The target is an SRPBCC family protein from Halobacteria.

Target sequence: MPQLSFDRTYDAPRAAVWAVVSDPDVYQRVAPNLDVVEVLEGTGGDTVRRCVDTDGNEWTEAATYWTDGEGFGMAVDVASSGFHRRFFSRFEGEWRLESTGDGTRVTVAFDYDTKYGPVGWLVSKVLASRAPSMVDEIFDGWATELRERAAGVA

Starting minibinder sequence: DDDSDTEELEEVLEPGRYGALLKYRGDMYVVYVEQKGDKLTVSVYDLDEEVWFTRVYNKDLDELTRSEARYYGRRVFREYRRYARRHFRRRRRR

Predicted complex (target, then binder):
């Protein structure tokens, strides 16, 4: 079970939501904490991407699974990340889509292990405090992208 | 020992315990302060040297405040920085 999980429902078909949520260029634009999201190699379940946050921290992450239209997971390469290796032994994100009758629910979840006791306590509290507003901005950005694509079709 | 070079990136206060993430001259540290019974435990973790430095005081701060936690945390952090300069070459060469 992930330590943090957030969801939002969009008034859009699952295929349209998938096209937005799975797009790394969109993710780079909508994630307030990221400056760079660059696919280095692969597609789908073979994807490796490079991320740089707004503080200049750089890491790579690889897909843990990928199911078109349904969801995907990404695992940070903790050992090669100066930031992540200080605080975590494992850090993963998951993006899931679920049809809800007239719309699509998107779940964003974070699953991680910290390296140390009081350090783990602090890191978990900081993540829980900061993640909601960050994820809300991402969800808002996806909503905007969905509206723009729907308008562009017209 | 220059506290003006210390940047507090994050802090958390809960009843009886406090944590802060500090950056000092490019290096990162965790400060942890815990009041349990009549013991005040103040710990600094150096994220780069991967060592803990701890002081325990016989004090009862009843309801640990942010101001008190910061005071004791920064006090022990200064003690640690002096200790580290004597014991780790990387700390001397900054």
């Amino acid at each position: 079970m992930p330590q943090l999980s957030f969801d939002r429902t969009y008034d859009a078909p699952r295929a349209a939501v998938w096209a937005v949520v799975s797009d790394p260029d969109v993710y780079q634009r909508v994630a307030p904490n990221l400056d760079v999201v660059e696919v280095l190699e692969g597609t789908g379940g073979d994807t490796v991407r490079r991320c740089v946050d707004t503080d200049g921290n750089e890491w790579t992450e690889a897909a843990t699974y990928w199911t078109d239209g349904e969801g995907f997971g990404m695992a940070v390469d903790v050992a090669s990340s100066g930031f992540h290796r200080r605080f975590f032994s494992r850090f993963e994100g998951e993006w899931r889509l679920e049809s809800t009758g007239d719309g699509t629910r998107v779940t964003v979840a974070f699953d991680y292990d910290t390296k140390y006791g009081p350090v783990g306590w602090l890191v978990s509290k900081v993540l829980a405090s900061r993640a909601p507003s960050m994820v809300d901005e991402i969800f808002d950005g996806w909503a905007t992208e969905l509206r723009e694509r729907a308008a562009g079709v017209a | 020992d220059d506290d003006s070079d210390t940047e507090e990136l994050e802090e958390v206060l809960e009843p009886g315990r406090y944590g802060a993430l500090l950056k000092y001259r490019g290096d990162m540290y965790v400060v942890y302060v815990e009041q349990k019974g009549d013991k005040l435990t103040v710990s600094v973790y150096d994220l780069d040297e991967e060592v803990w430095f701890t002081r325990v005081y016989n004090k009862d701060l009843d309801e640990l405040t942010r101001s008190e936690a910061r005071y004791y945390g920064r006090r022990v952090f200064r003690e640690y920085r002096r200790y580290a300069r004597r014991h780790f070459r990387r700390r001397r060469r900054r």

All structures and binding outcomes here are computed predictions, and none has been checked by experiment.

## Trial 1

What Val12Trp/Glu14Ile/Tyr32Leu/Asp48Gly is predicted to do to binding is weaken it sharply. The model cannot place this variant with confidence, so only the old contacts offer clues. In the starting binder, which remains the working design, Val12, Glu14 and Tyr32 all lie against target Trp121. Glu14 also forms a salt bridge with target Lys125, as Asp48 does with target Arg86. Isoleucine and glycine cannot make those charge pairs, and tryptophan may crowd the valine's space.

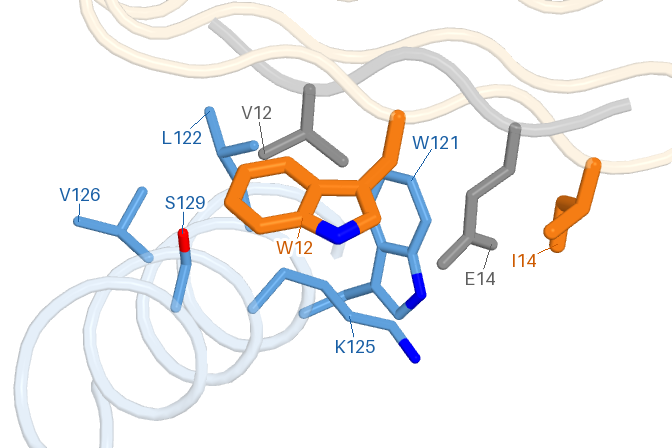
Val12Trp and Glu14Ile near target Trp121, Leu122 and Lys125, with old side chains gray, new ones orange and target residues blue. Only one of the repeated predictions is pictured each time, with dashes for its possible hydrogen bonds; only those that persist from model to model count as bonds in the text.

## Trial 2

When introduced into this binder, Arg17Ile/Met28Thr/Tyr32Ala/Tyr45Glu is predicted to impair binding severely. No reliable complex emerges. The original side chains cover a largely hydrophobic surface: Arg17 meets target Trp121, Met28 meets Phe87, and the tyrosines span Tyr116, Pro118, Val119 and Trp121. Shortening them probably uncovers that surface, while Glu45 would put a charge beside target Val119.

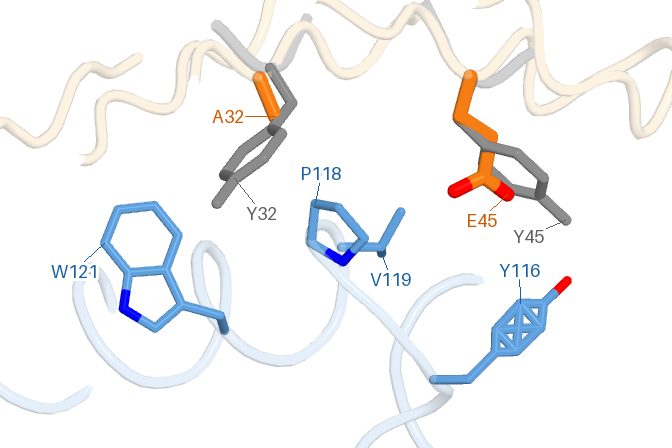
Tyr45Glu and Tyr32Ala with target Tyr116, Pro118, Val119 and Trp121.

## Trial 3

The binder next receives Val12Phe/Glu14Asn/Tyr18Leu/Glu50Gln. The predicted outcome is a steep decline in binding. Its placement on the target becomes uncertain. Binder Tyr18 and Glu50 only graze the target, so suspicion falls on the first strand, where position 12 again grows bulky and position 14 loses the charge that pairs with target Lys125.

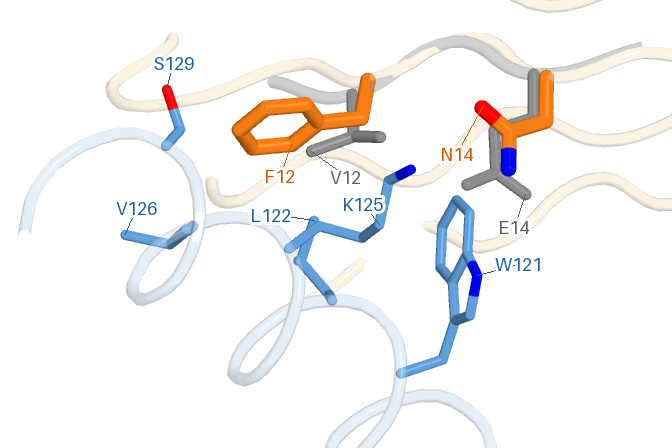
Val12Phe and Glu14Asn beside target Trp121, Leu122 and Lys125.

## Trial 4

From what the model says, Val12Met/Arg17Met/Leu21Ser/Trp52Pro likely diminishes binding greatly. There is no dependable pose to inspect. Serine gives up the nonpolar bulk that binder Leu21 sets against target Phe87. Proline removes the ring lying on target Pro118 and Val119 and, lacking a backbone NH, may disturb the fifth strand. The two methionines could contribute as well.

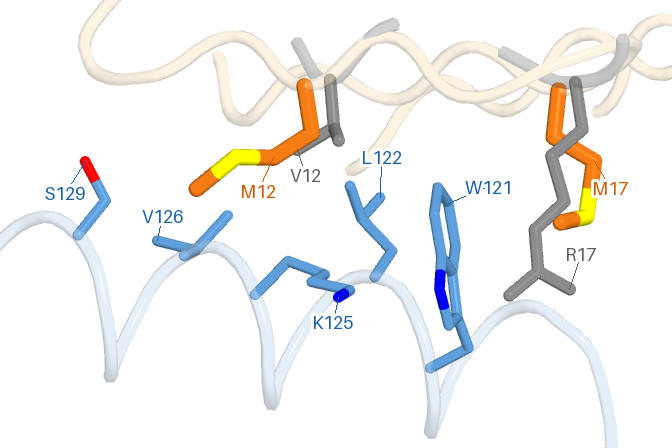
Val12Met and Arg17Met near target Trp121, Leu122 and Lys125.

## Trial 5

If Glu14Leu/Arg17Phe is engineered into this binder, the target is expected to find it a much looser partner. The model settles on no convincing arrangement. Both original residues touch target Trp121, which might seem to invite greasier replacements. But binder Glu14 also hydrogen-bonds to that tryptophan and pairs with target Lys125, and a leucine side chain can do neither. This edge of the site seems to need polar chemistry alongside packing.

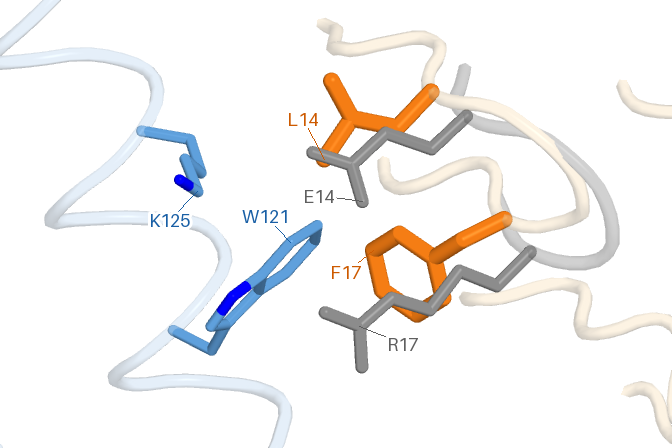
Glu14Leu and Arg17Phe with target Trp121 and Lys125.

## Trial 6

The Val12Leu/Leu47Trp variant looks, in the prediction, like a far worse binder than the working design. Binder Leu12 keeps target Trp121 and Lys125 but loses Leu122. In the loop, Trp47 retains target Arg86 and Phe87, reaches Phe83 and adds a backbone hydrogen bond to Arg86. Those gains make the drop hard to explain from contacts, though the larger side chains may fit less comfortably.

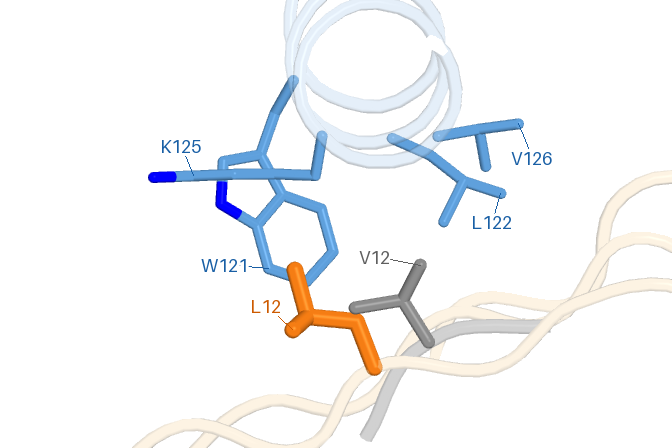
Val12Leu among target Trp121, Leu122, Lys125 and Val126.

## Trial 7

What Glu10Tyr/Gly19Val/Arg25Gly/Tyr45Phe does to predicted binding is weaken it considerably. Binder Tyr10 spreads over target Leu122, Lys125 and Val126 and hydrogen-bonds to the Lys125 backbone, but the salt bridge from Glu10 to target Arg130 is gone. Val19 now presses on target Trp121 and Leu122, Phe45 keeps the tyrosine's partners, and position 25 stays clear of the target.

Meanwhile, binder Val12 loses target Leu122, and Glu14 loses its hydrogen bond to Trp121. The added bulk may be displacing interactions that matter more than the new ones.

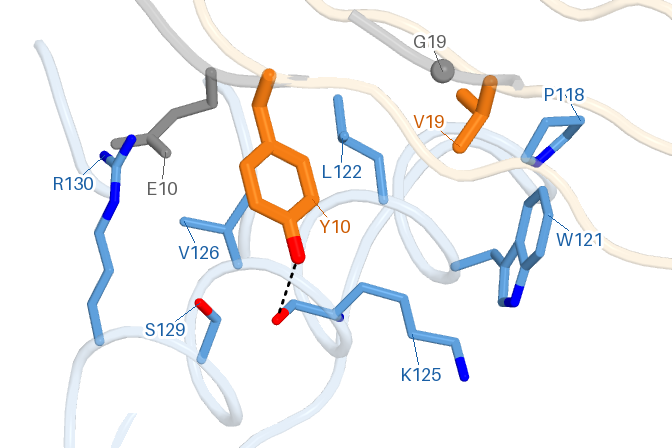
Glu10Tyr and Gly19Val with target Trp121, Leu122, Lys125, Val126 and Arg130.

## Trial 8

When introduced into this binder, Tyr18His/Tyr32His/Asp62Glu/Glu68Gln improves predicted binding. All four mutations enter the working design. Binder His32 sits against target Pro118 and Trp121 just as tyrosine did, His18 still only brushes Trp121, and positions 62 and 68 make no lasting contact. The smaller ring at 32 may fit better, but the unchanged contacts do not reveal the source of the gain.

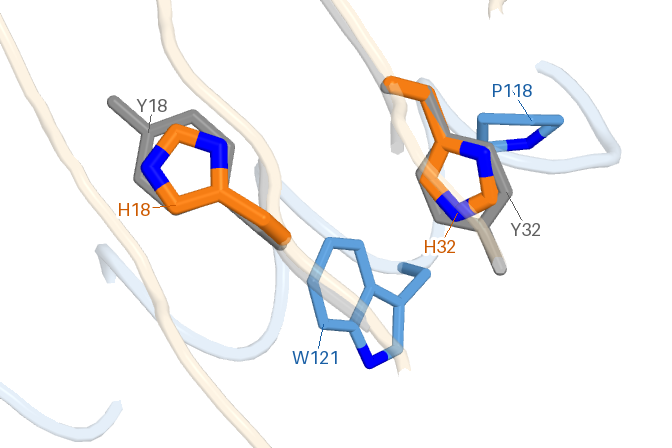
Tyr32His and Tyr18His beside target Pro118 and Trp121.

## Trial 9

The binder next receives Glu10Ala/Glu14Tyr/Val30Pro/Leu47Arg. The computed outcome is a major decline in binding. No trustworthy pose is found. The first strand gives up its salt bridges to target Arg130 and Lys125, and proline interrupts the third strand where Val30 meets target Val119 and Leu122. Arg47 would also bring positive charge next to target Arg86, where leucine supplies nonpolar packing.

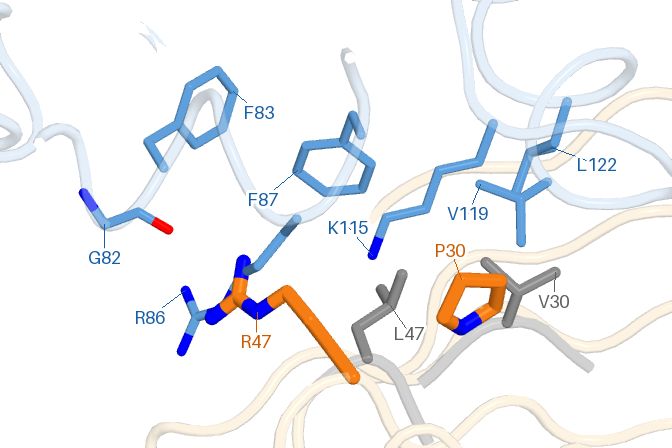
Leu47Arg and Val30Pro, overlaid on the earlier design's pose, with target Arg86, Phe87, Val119 and Leu122.

## Trial 10

From what the model says, Glu14Lys/Leu21Tyr/Tyr45Leu/Asp48Ser likely diminishes binding by a wide margin. How this variant would dock is unclear. Binder Lys14 would face target Lys125 with a like charge, and Ser48 cannot form a salt bridge with target Arg86. The other two mutations reshape the packing against target Phe87 and Val119, so charge need not be the whole explanation.

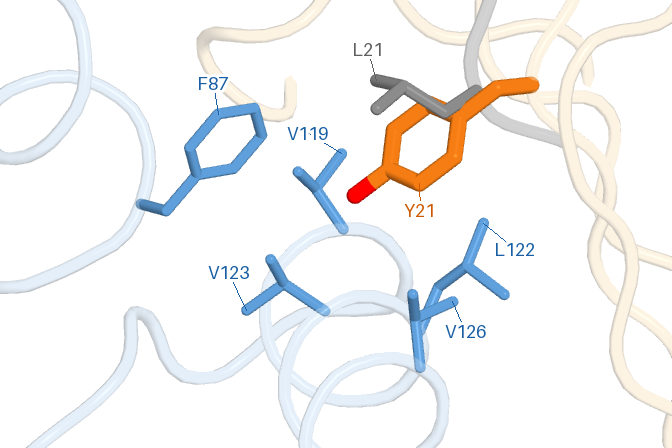
Leu21Tyr near target Phe87, Val119 and Leu122.

## Trial 11

If Glu8Lys/Met28Leu/Leu61Asp/Glu63Asp is engineered into this binder, the target is predicted to find it a looser partner. Only position 28 touches the target consistently. Methionine there reaches both target Arg86 and Phe87, whereas the shorter, branched leucine keeps only Arg86. Losing the aromatic partner is a plausible cause, though the other mutations could act through the binder's fold or charge.

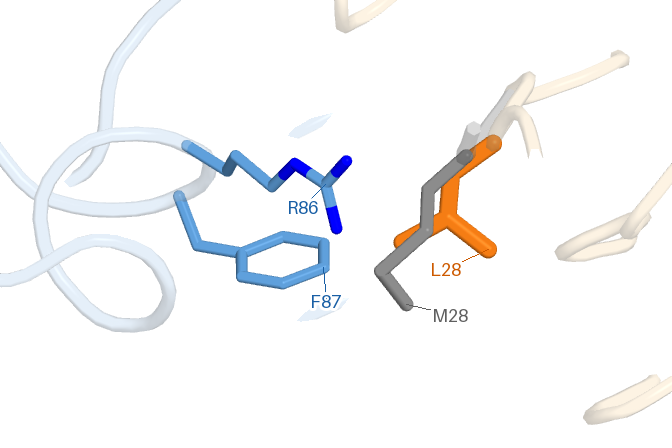
Met28Leu with target Arg86 and Phe87.

## Trial 12

The Tyr45Trp/Asn58Pro variant looks like a better binder than the working design, according to the model. Both mutations are carried forward. Binder Tyr45 had been packing only on target Val119, and the broader tryptophan also covers Tyr116 and Pro118. Binder Trp52 lets go of target Pro118 and Val119, while Glu50 gains a salt bridge to target Lys115. Pro58 is away from the interface but could affect the backbone, so the credit cannot be assigned to either mutation.

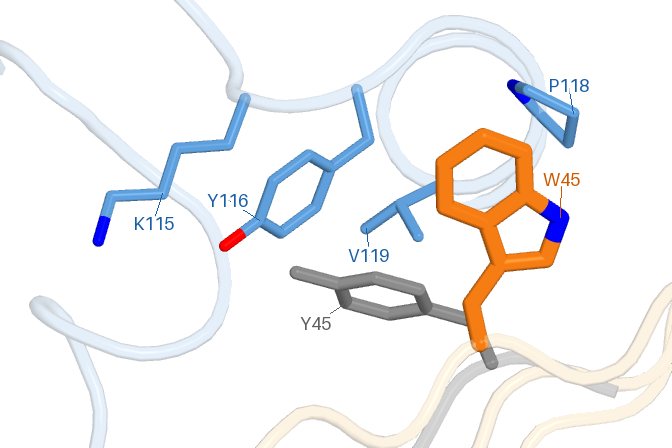
Tyr45Trp with target Lys115, Tyr116, Pro118 and Val119.

## Trial 13

What Ala20Thr/Trp45Tyr/Trp52Met/Glu79Arg is predicted to do to binding is strengthen it. This variant becomes the working design. The restored Tyr45 keeps target Tyr116, Pro118 and Val119, so that coverage does not require tryptophan. Binder Met52 lightly touches target Tyr116, Thr20 skims Leu122 as alanine did, and Arg79 stays off the interface.

Hydrogen bonds appear elsewhere: binder Glu14 regains one to target Trp121, and backbone bonds join Gly26 to target Arg86 and Glu50 to target Tyr116. Although binder Leu47 loses target Val119, the slimmer side chains may let the sheet settle more snugly.

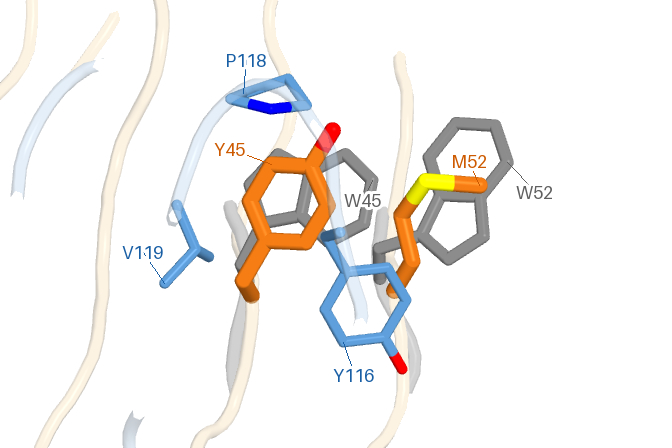
Trp45Tyr and Trp52Met beside target Tyr116, Pro118 and Val119.

## Trial 14

When introduced into this binder, Thr20Ala/His32Tyr/Asp48Glu/Val51Thr is expected to impair binding heavily. Locally, little changes. Binder Ala20 and Tyr32 keep their partners, Glu48 still pairs with target Arg86, and Thr51 loses only a faint touch on target Tyr116. However, the hydrogen bonds just gained at binder Glu14, Gly26 and Glu50 all vanish. The larger residues at 32 and 48 may shift the binder slightly, an idea consistent with the gain that accompanied His32 in trial 8.

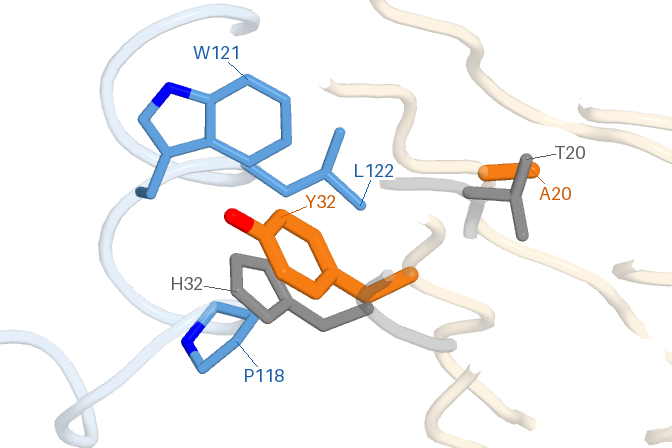
His32Tyr and Thr20Ala near target Pro118, Trp121 and Leu122.

## Trial 15

The binder next receives Glu14Met/Arg17Ser/Leu21Val/Tyr45Phe. The modelled outcome is a sharp decline in binding. The complex is too uncertain to read. Met14 cannot pair with target Lys125, and Ser17 and Val21 have less reach toward target Trp121 and Phe87. Phe45 preserved its packing in trial 7, making it a less obvious suspect, though it is not cleared.

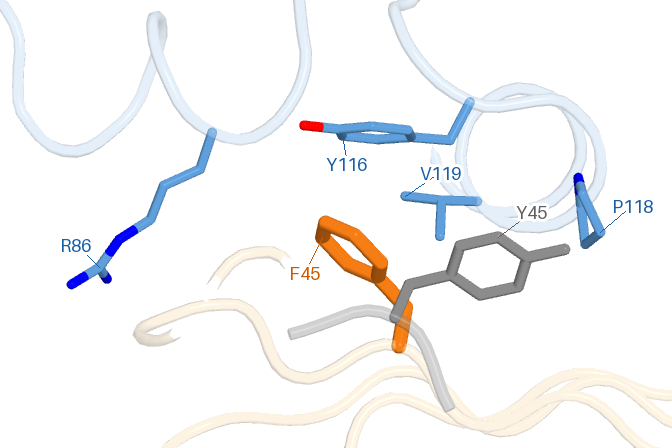
Tyr45Phe with target Tyr116, Pro118 and Val119.

## Trial 16

From what the model says, Leu21Pro/Met28Val/Asp48Pro/Val51Arg likely diminishes binding drastically. Again the binder finds no well-defined position. Its Leu21, Met28 and Asp48 together hold the patch around target Arg86 and Phe87. The replacements shorten the packing side chains, remove the salt bridge and put proline into the second strand. Arg51 may additionally be unwelcome near target Lys115.

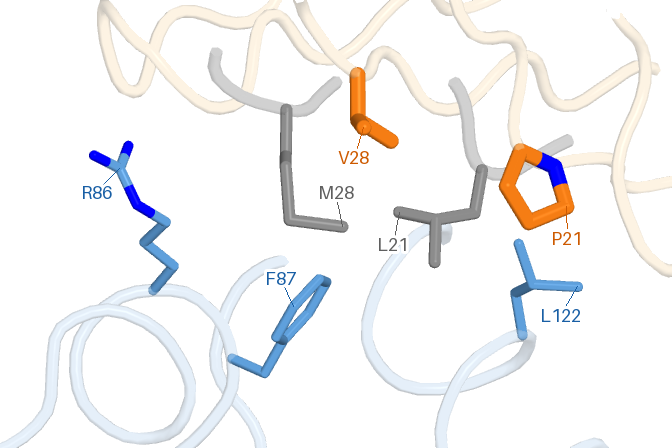
Leu21Pro and Met28Val with target Arg86, Phe87 and Leu122.

## What the predictions favor

The best design comes from trial 13 and is predicted to bind far better than the starting one, with a confidently modelled interface. It carries Tyr18His/Ala20Thr/Tyr32His/Trp52Met/Asn58Pro/Asp62Glu/Glu68Gln/Glu79Arg.

Final sequence: DDDSDTEELEEVLEPGRHGTLLKYRGDMYVVHVEQKGDKLTVSVYDLDEEVMFTRVYPKDLEELTRSQARYYGRRVFRRYRRYARRHFRRRRRR

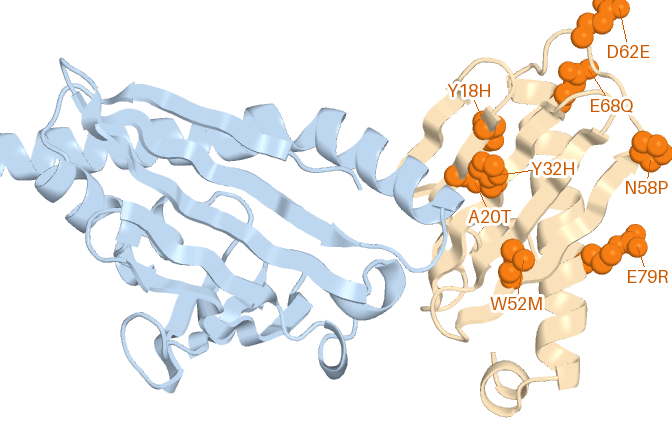
The final complex, with the target pale blue, the binder pale orange and side chains that differ from the start as orange spheres.

Because mutations always came in groups, the preferences at single positions are inferences. The predictions favor a core of modest nonpolar side chains: binder Val12 against target Trp121 and Leu122, Val30 against Val119 and Leu122, and Leu21, Met28 and Leu47 around Phe87. Rings suit the area near target Pro118, with His32 also meeting Trp121 and Tyr45 also covering Tyr116 and Val119. Binder Arg17 adds a long side chain along target Trp121.

Around that core, acidic residues answer the target's positive charges: binder Glu10 pairs with Arg130, Glu14 with Lys125, Asp48 with Arg86 and Glu50 with Lys115. The best design also hydrogen-bonds to the target through Glu14, Gly26 and Glu50.

The predictions argue against replacing Glu14 or Arg17, enlarging Val12, trimming the side chains around target Phe87, or placing proline at strand positions that face the target. They favor keeping the charge pairs and hydrogen bonds intact over adding bulk to reach more surface.